Engineer: The target is the universal stress protein from Acinetobacter.

Target sequence: MAYQNILVPVDGSETSLSVVKHAVEFAKAFNSKITVVQVMTLDPYIASEYLAHGQSNMLIERAREFIQSNINVAKDQFAAEGVHVETRLLEGENIAHTLNQAVQDLKIDLVILSSHGRTGLKKIIMGSVAQSLLTELQIPVLVIK

Starting minibinder: SEEEEIRKDYEEILEKLKEALEKAKKRYEEEGDKEEVELVDLMLEYVEKLKERLNEETVKYVELYANFLEILYDIIEQ

Predicted starting complex, target first:
Amino acid sequence: MAYQNILVPVDGSETSLSVVKHAVEFAKAFNSKITVVQVMTLDPYIASEYLAHGQSNMLIERAREFIQSNINVAKDQFAAEGVHVETRLLEGENIAHTLNQAVQDLKIDLVILSSHGRTGLKKIIMGSVAQSLLTELQIPVLVIK
Amino acid sequence: SEEEEIRKDYEEILEKLKEALEKAKKRYEEEGDKEEVELVDLMLEYVEKLKERLNEETVKYVELYANFLEILYDIIEQ
């Protein structure tokens, strides 16, 4: 009801200034916490390589570093608008399920998304992910166009 | 069928990624960047294993594979 905990998922494309500005408006109006996340899915092949080598796979570590850079860029965008945010890299088997788990763990009461996917591979595949998110999430979702 | 269309889209995605990786490998070899060449070779090996396993299971996990493949693609295109 009071939008106290807001989740902002990013997907590695340039974060829309509109998404940042809307989330900032909510945070200032409701005194909200904002958490910026990006999900990395772990397919069975990569997961088994991780277990077999005991710690890390070079592919997984480079993906983690890249995602950390993405969410740090997003954090800086919020800071430029005067809002400090928390950041998290999320790992899971399914994007929508992983985000729903984060919603529960962080007691999120609003998710703010960009409706603009990006080009290339993202365009072919990520449309269905957006639909899955709207089906899986049981709390208010704000989609910024 | 819908499953066959998804499989064809996935095959196309894997082929495009392979082409991007091969270009990146040539660039890194010319630059003498041995660590990046090793990374690209691991990515190429991963792509080949997915192509070999392309089946009903792969279609079921398209979202899972697509997310990670997209991250790899973005890393290479940086």

Analyst: All structures and binding effects here are computed estimates, with no experimental test behind them.

Engineer: What does Y46L+I71M do, in the binder's second and third helices?

Analyst: Predicted binding is weaker. Originally, binder Tyr46 rests against target Tyr45 and Ile46, while binder Ile71 sits among target Met40, Ala63 and Ile67. Both replacements are hydrophobic but differently shaped, so fit may matter. The mutant cannot be placed reliably on the target, however, which leaves the cause open.

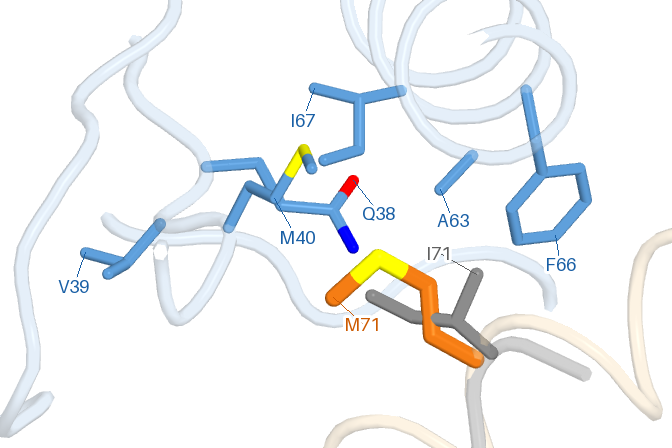
I71M is shown near target Met40, Ala63 and Ile67, with the old side chain gray, the new one orange and target residues blue. Throughout, dashed lines are the polar contacts of just the one model drawn; the text follows the consensus of the predictions, so the two can differ.

Engineer: How about Y46R+E70G, again from the starting sequence?

Analyst: The predicted effect is negative. Binder Arg46 finds no stable partner where tyrosine met target Tyr45 and Ile46. Binder Glu70 lay against target Lys122, whereas glycine only grazes it and Leu121. Lost packing and glycine's tendency to loosen helices could both contribute, despite new contacts elsewhere.

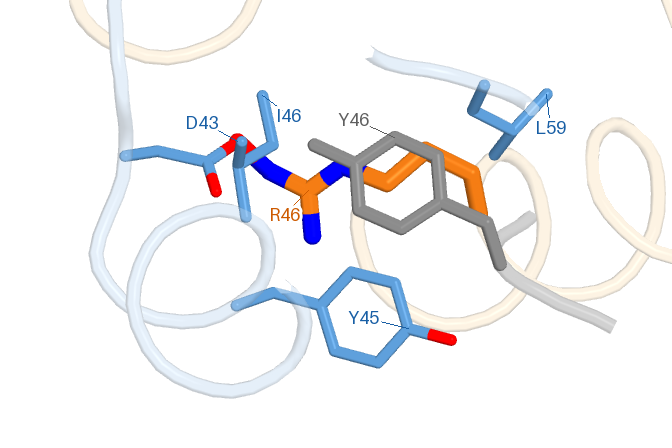
Y46R is shown with target Asp43, Tyr45, Ile46 and Leu59.

Engineer: What happens with E63Y+N67V in the third helix?

Analyst: The modelled interaction gets weaker. Binder Asn67 hydrogen-bonds to the backbone of target Val39 and Thr41, and to the Thr41 side chain. Valine keeps the packing against target Thr41 and Ile95 but has no amide to make those bonds. Binder position 63 also trades a hydrogen bond to target Asn94 for contact with Ile124. The missing bonds are a plausible cause.

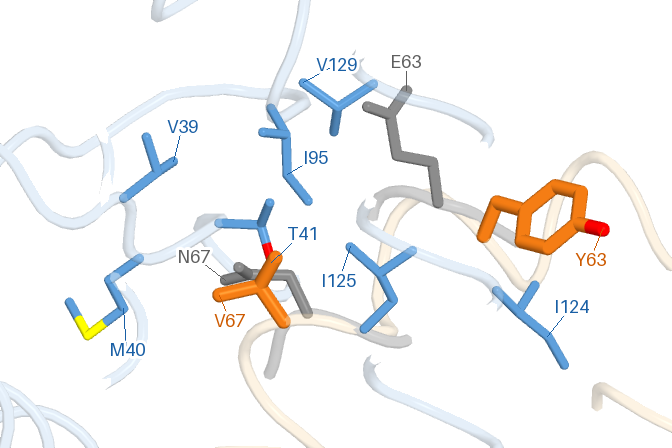
E63Y+N67V is shown with target Val39, Thr41, Ile95 and Ile124.

Engineer: And L64Q alone, in the same helix?

Analyst: Predicted binding is stronger, so this becomes the parent sequence. Binder Leu64 lay along target Thr41 through Pro44, and against Glu93. Glutamine retains the backbone hydrogen bond to target Thr41 and the Glu93 contact, giving up the other packing. An amide may suit these polar, acidic surroundings better than leucine, although no new bond appears at this step to explain the gain.

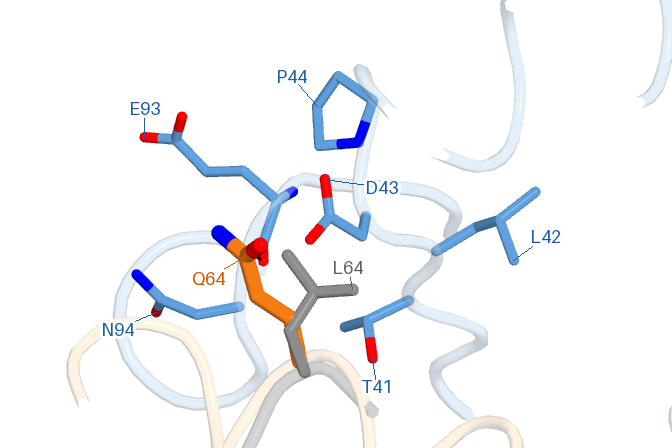
L64Q is shown with target Thr41, Asp43, Pro44 and Glu93.

Engineer: Building on that, what does L39P do in the second helix?

Analyst: It is expected to reduce affinity sharply. Binder Leu39 touches target Met58, Leu59 and Arg62; proline no longer reaches the arginine, and binder Leu42, Arg53 and Phe68 lose contacts too. Proline lacks the backbone hydrogen that a helix needs for bonding, so distortion could explain the wider losses.

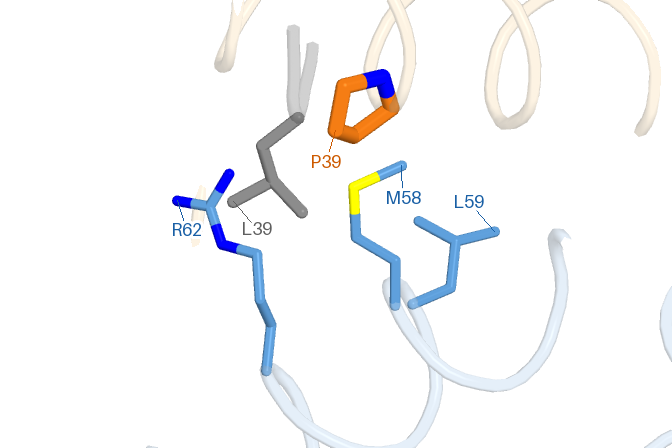
L39P is shown with target Met58, Leu59 and Arg62.

Engineer: What about L42A+Y65I, spanning the second and third helices?

Analyst: The predicted effect is positive, and both mutations join the parent sequence. The smaller binder Ala42 meets target Leu59 instead of Gln55 and Met58, while binder Ile65 stays against target Asp43. Binder Tyr61, Glu63 and Gln64 gain packing with target Pro44, Ile95 and Thr41, respectively. Less bulk may let the helices settle better, but neither mutation can be credited alone.

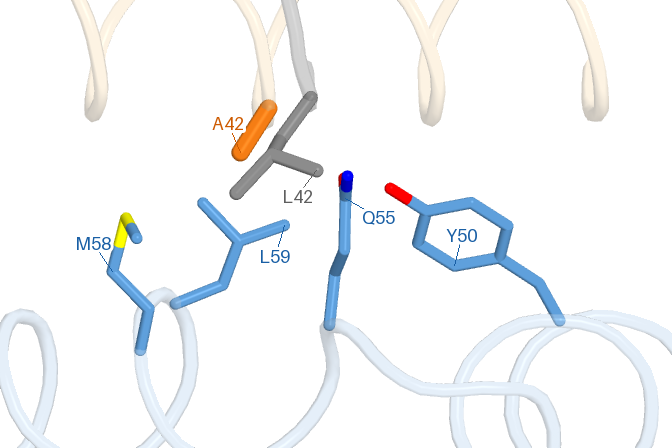
L42A is shown with target Tyr50, Gln55, Met58 and Leu59.

Engineer: How does M43D+E57R fare, in those same helices?

Analyst: Predicted binding is much weaker. Binder Met43 gave target Leu59 a nonpolar partner. Aspartate still touches that leucine and bonds to its backbone, but placing a charge beside target Met58 and Leu59 is probably costly. Binder Arg57 loses the hydrogen bond and packing that glutamate made with target Tyr45. The binder also shifts, forming new contacts with target Asp43 but breaking the salt bridge from its Glu36 to target Arg62.

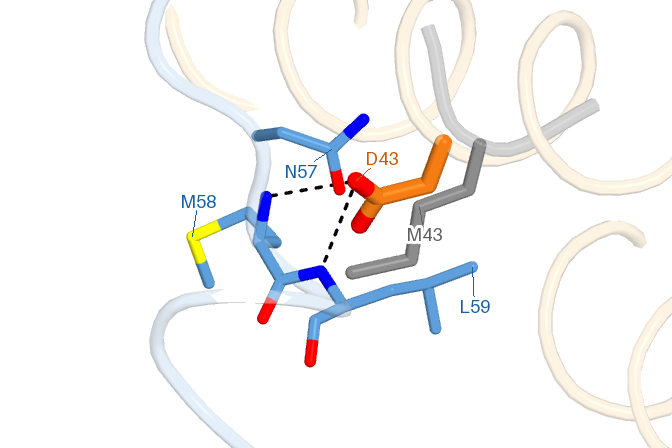
M43D is shown near target Asn57, Met58 and Leu59, with the old binder overlaid on the new pose.

Engineer: What comes of E63L+I71M in the third helix?

Analyst: The modelled interaction gets far weaker. Binder Leu63 keeps target Ile125 but loses Ile95. Binder Met71 retains isoleucine's partners and adds target Phe66. Meanwhile, binder Asn67 loses its packing on target Thr41 and its bond to that backbone, and binder Phe68 leaves target Met40. Disturbing these neighbours may outweigh anything methionine adds.

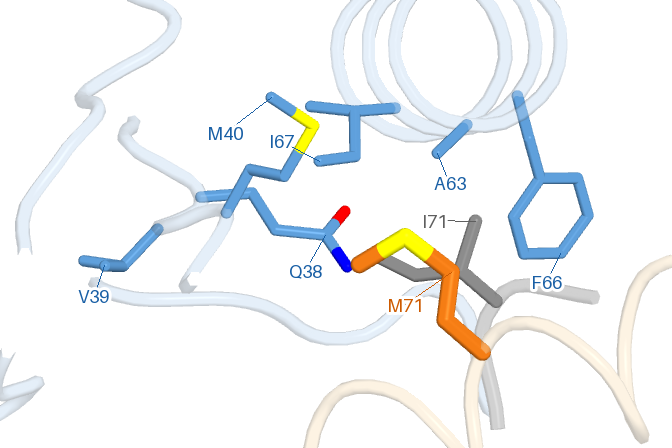
I71M is shown with target Met40, Ala63, Phe66 and Ile67.

Engineer: And E38Y+T58V, in the second and third helices?

Analyst: This step is expected to reduce affinity. Binder Tyr38 touches target Met58 just as glutamate did, and binder Val58 loses only threonine's faint contact with target Tyr45. These small differences do not explain the result.

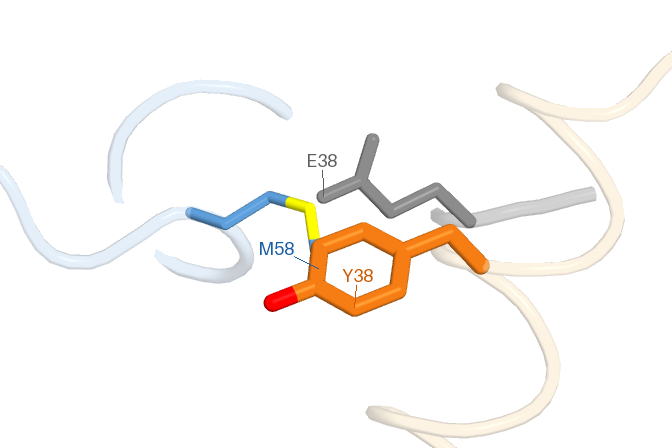
E38Y is shown beside target Met58.

Engineer: What does Y61F+I75A do, toward opposite ends of the third helix?

Analyst: The predicted effect is strongly negative. Binder Tyr61 rests on target Pro44 and Tyr45, but phenylalanine, lacking the hydroxyl, makes no lasting contact. Binder Ala75 still meets target Phe66, while a backbone hydrogen bond replaces isoleucine's packing against target Arg62. Binder Met43 and Glu63 lose contacts as well. Gains at binder Leu72 and Asp74 apparently cannot make up for the lost packing.

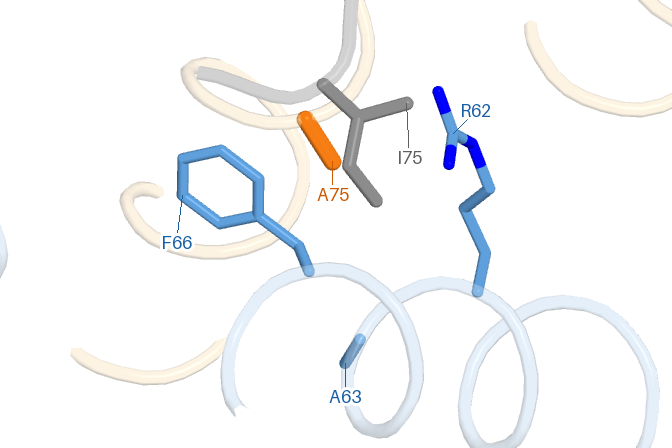
I75A is shown with target Arg62, Ala63 and Phe66.

Engineer: What about E63A by itself?

Analyst: Predicted binding is about the same, and the parent sequence stays. Binder Glu63 lies against target Ile95 and Ile125, which alanine only brushes, and binder Gln64 loses its hold on target Glu93. The glutamate therefore seems dispensable. The earlier pairs involving it may have suffered from a bulky replacement or from their other mutation.

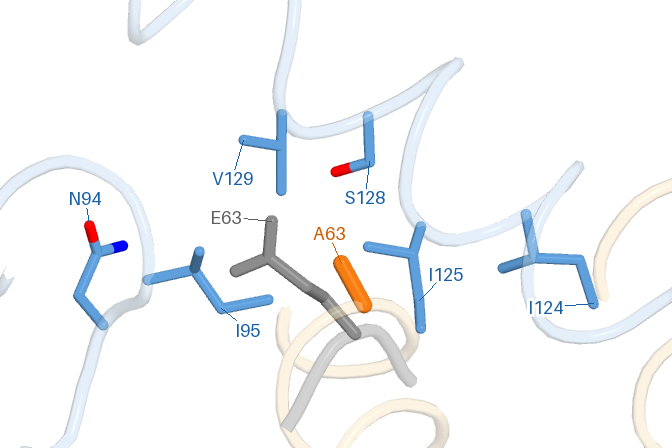
E63A is shown with target Ile95, Ile124, Ile125 and Ser128.

Engineer: How does the second helix take A42P+L50Y?

Analyst: The modelled interaction gets weaker. Binder Pro42 adds target Met58 to its Leu59 contact, and binder Tyr50 keeps target Ile46 while gaining a hydrogen bond to Asp43. Elsewhere, binder Glu38 leaves target Met58, and binder Asp74 switches its salt bridge from target Arg118 to Lys122. Helix strain from proline may outweigh the local gains, though its effect is not isolated.

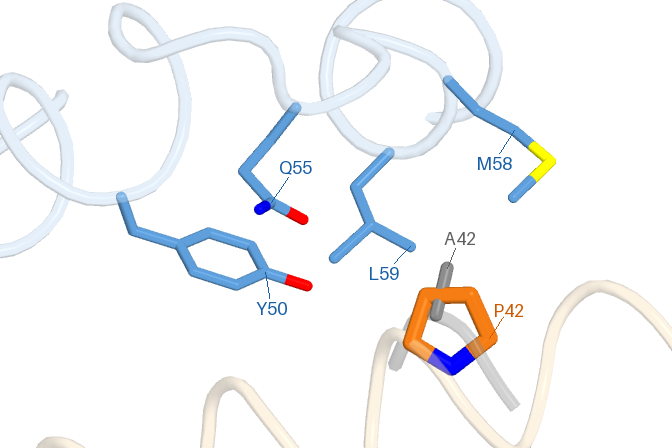
A42P is shown with target Tyr50, Gln55, Met58 and Leu59.

Engineer: What if K49N+E70Q replaces charges with amides in the second and third helices?

Analyst: The predicted effect is roughly neutral, so neither is kept. Binder Lys49 and Glu70 only skim the target in the parent sequence. Binder Asn49 now hydrogen-bonds to target Tyr45 and binder Gln70 leans on target Lys122, but binder Asp74 loses its salt bridge to target Arg118. Gains and losses may cancel.

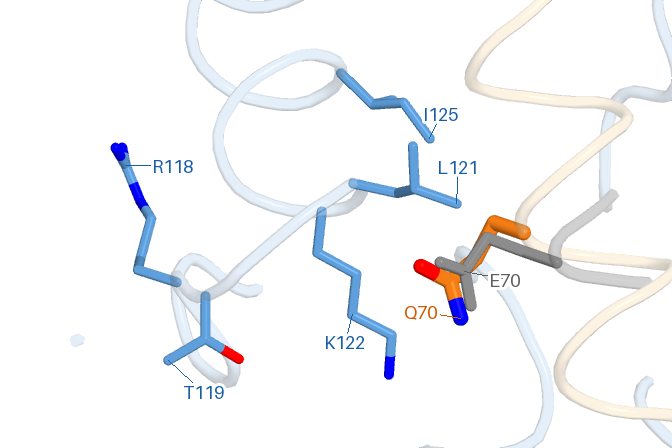
E70Q is shown with target Arg118, Thr119 and Lys122.

Engineer: And R53Q+V62G, also across those helices?

Analyst: Expected affinity hardly changes, and the parent sequence stands. Binder Gln53 keeps target Ile46 but gives up arginine's contact with target Tyr45 and salt bridge to Glu49. Binder Gly62 loses only glancing contacts with target Leu121 and Ile125. The salt bridge may be worth little, as is common when water competes for the charges.

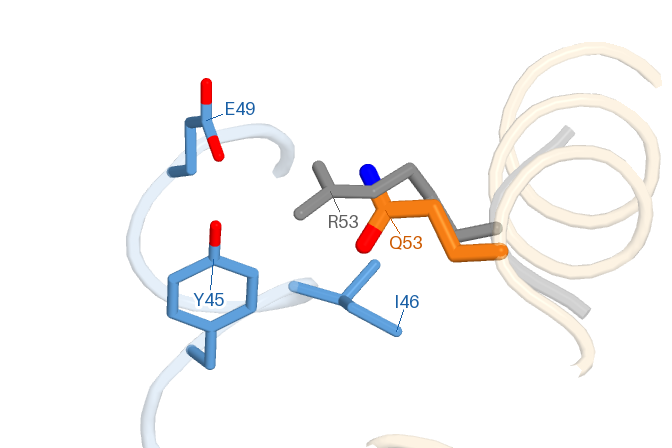
R53Q is shown with target Tyr45, Ile46 and Glu49.

Engineer: What does E11I+A66M do, in the first and third helices?

Analyst: It is expected to enhance affinity, and both mutations enter the parent sequence. Binder position 11 has no persistent target contact before or after. Binder Ala66 touched target Leu121, whereas the longer methionine reaches Ile125, plausibly suiting that hydrophobic patch. Binder Glu45 and Asn55 gain hydrogen bonds to target Tyr50 and Tyr45, respectively, and binder Tyr46 meets target Leu51. An indirect contribution from E11I remains possible.

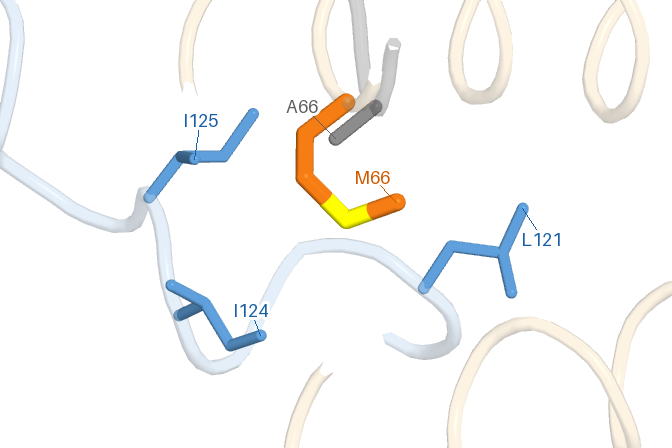
A66M is shown with target Leu121, Ile124 and Ile125.

Engineer: How about E63I+F68M in the third helix?

Analyst: Predicted binding is far weaker. Binder Phe68 nestles among target Met40, Leu42, Leu51, Leu59 and Ala63, while methionine reaches only Ala63 and Phe66. Binder position 63 moves from target Ile95 to Ile125. The whole binder shifts, and its Asp9 and Ile13 lose target Ile124. Removing a ring that fills a hydrophobic pocket is a likely cause, though E63I may share the blame.

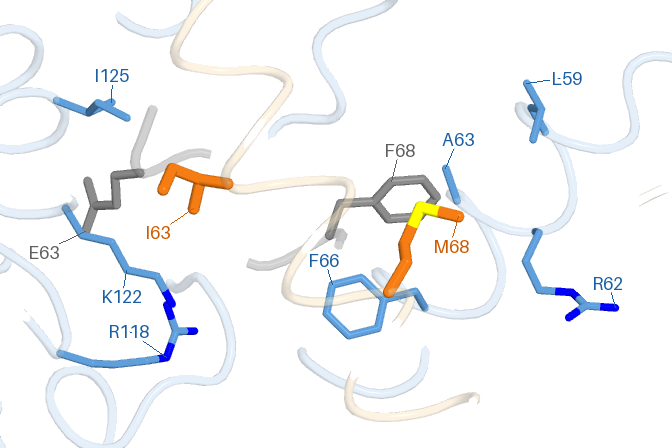
E63I+F68M is shown near target Leu59, Ala63, Phe66 and Ile125, with the old binder overlaid on the new pose.

Engineer: Which design comes out best overall?

Analyst: The one carrying E11I+L42A+L64Q+Y65I+A66M. Its predicted binding is much stronger than the starting design's, and its interface is modelled with confidence.

Final sequence: SEEEEIRKDYIEILEKLKEALEKAKKRYEEEGDKEEVELVDAMLEYVEKLKERLNEETVKYVEQIMNFLEILYDIIEQ

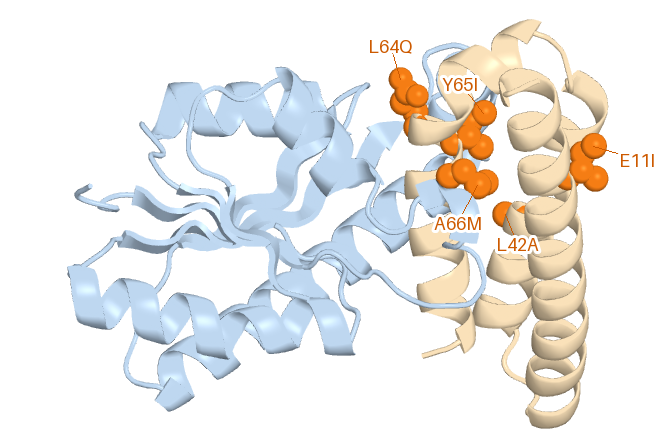
The whole final complex is shown with the target pale blue, the binder pale orange and side chains that differ from the start as orange spheres.

Engineer: So what does this target want from a binder?

Analyst: The predictions favor a hydrophobic core on the binder's third helix: aromatic Phe68 and branched Ile71 around target Met40 and Ala63, with binder Ile75 against target Arg62 and Phe66. Beside it, they favor amides at binder positions 64 and 67, along the target strand bearing Thr41, and binder Tyr61 over target Pro44 and Tyr45.

On the second helix, they favor nonpolar Leu39 and Met43 and a small Ala42 facing target Met58 and Leu59, with an aromatic residue at binder position 46. Binder Met66 and Ile13 cover the target's Leu121, Ile124 and Ile125 patch. The charges at binder positions 49, 53, 63 and 70 appear replaceable.

The predictions disfavor proline in the second helix, and pairs that put a charge at binder position 43, a bulky hydrophobic residue at 63 or methionine at 68 or 71. Most of these preferences come from paired mutations, so the individual assignments remain inferences.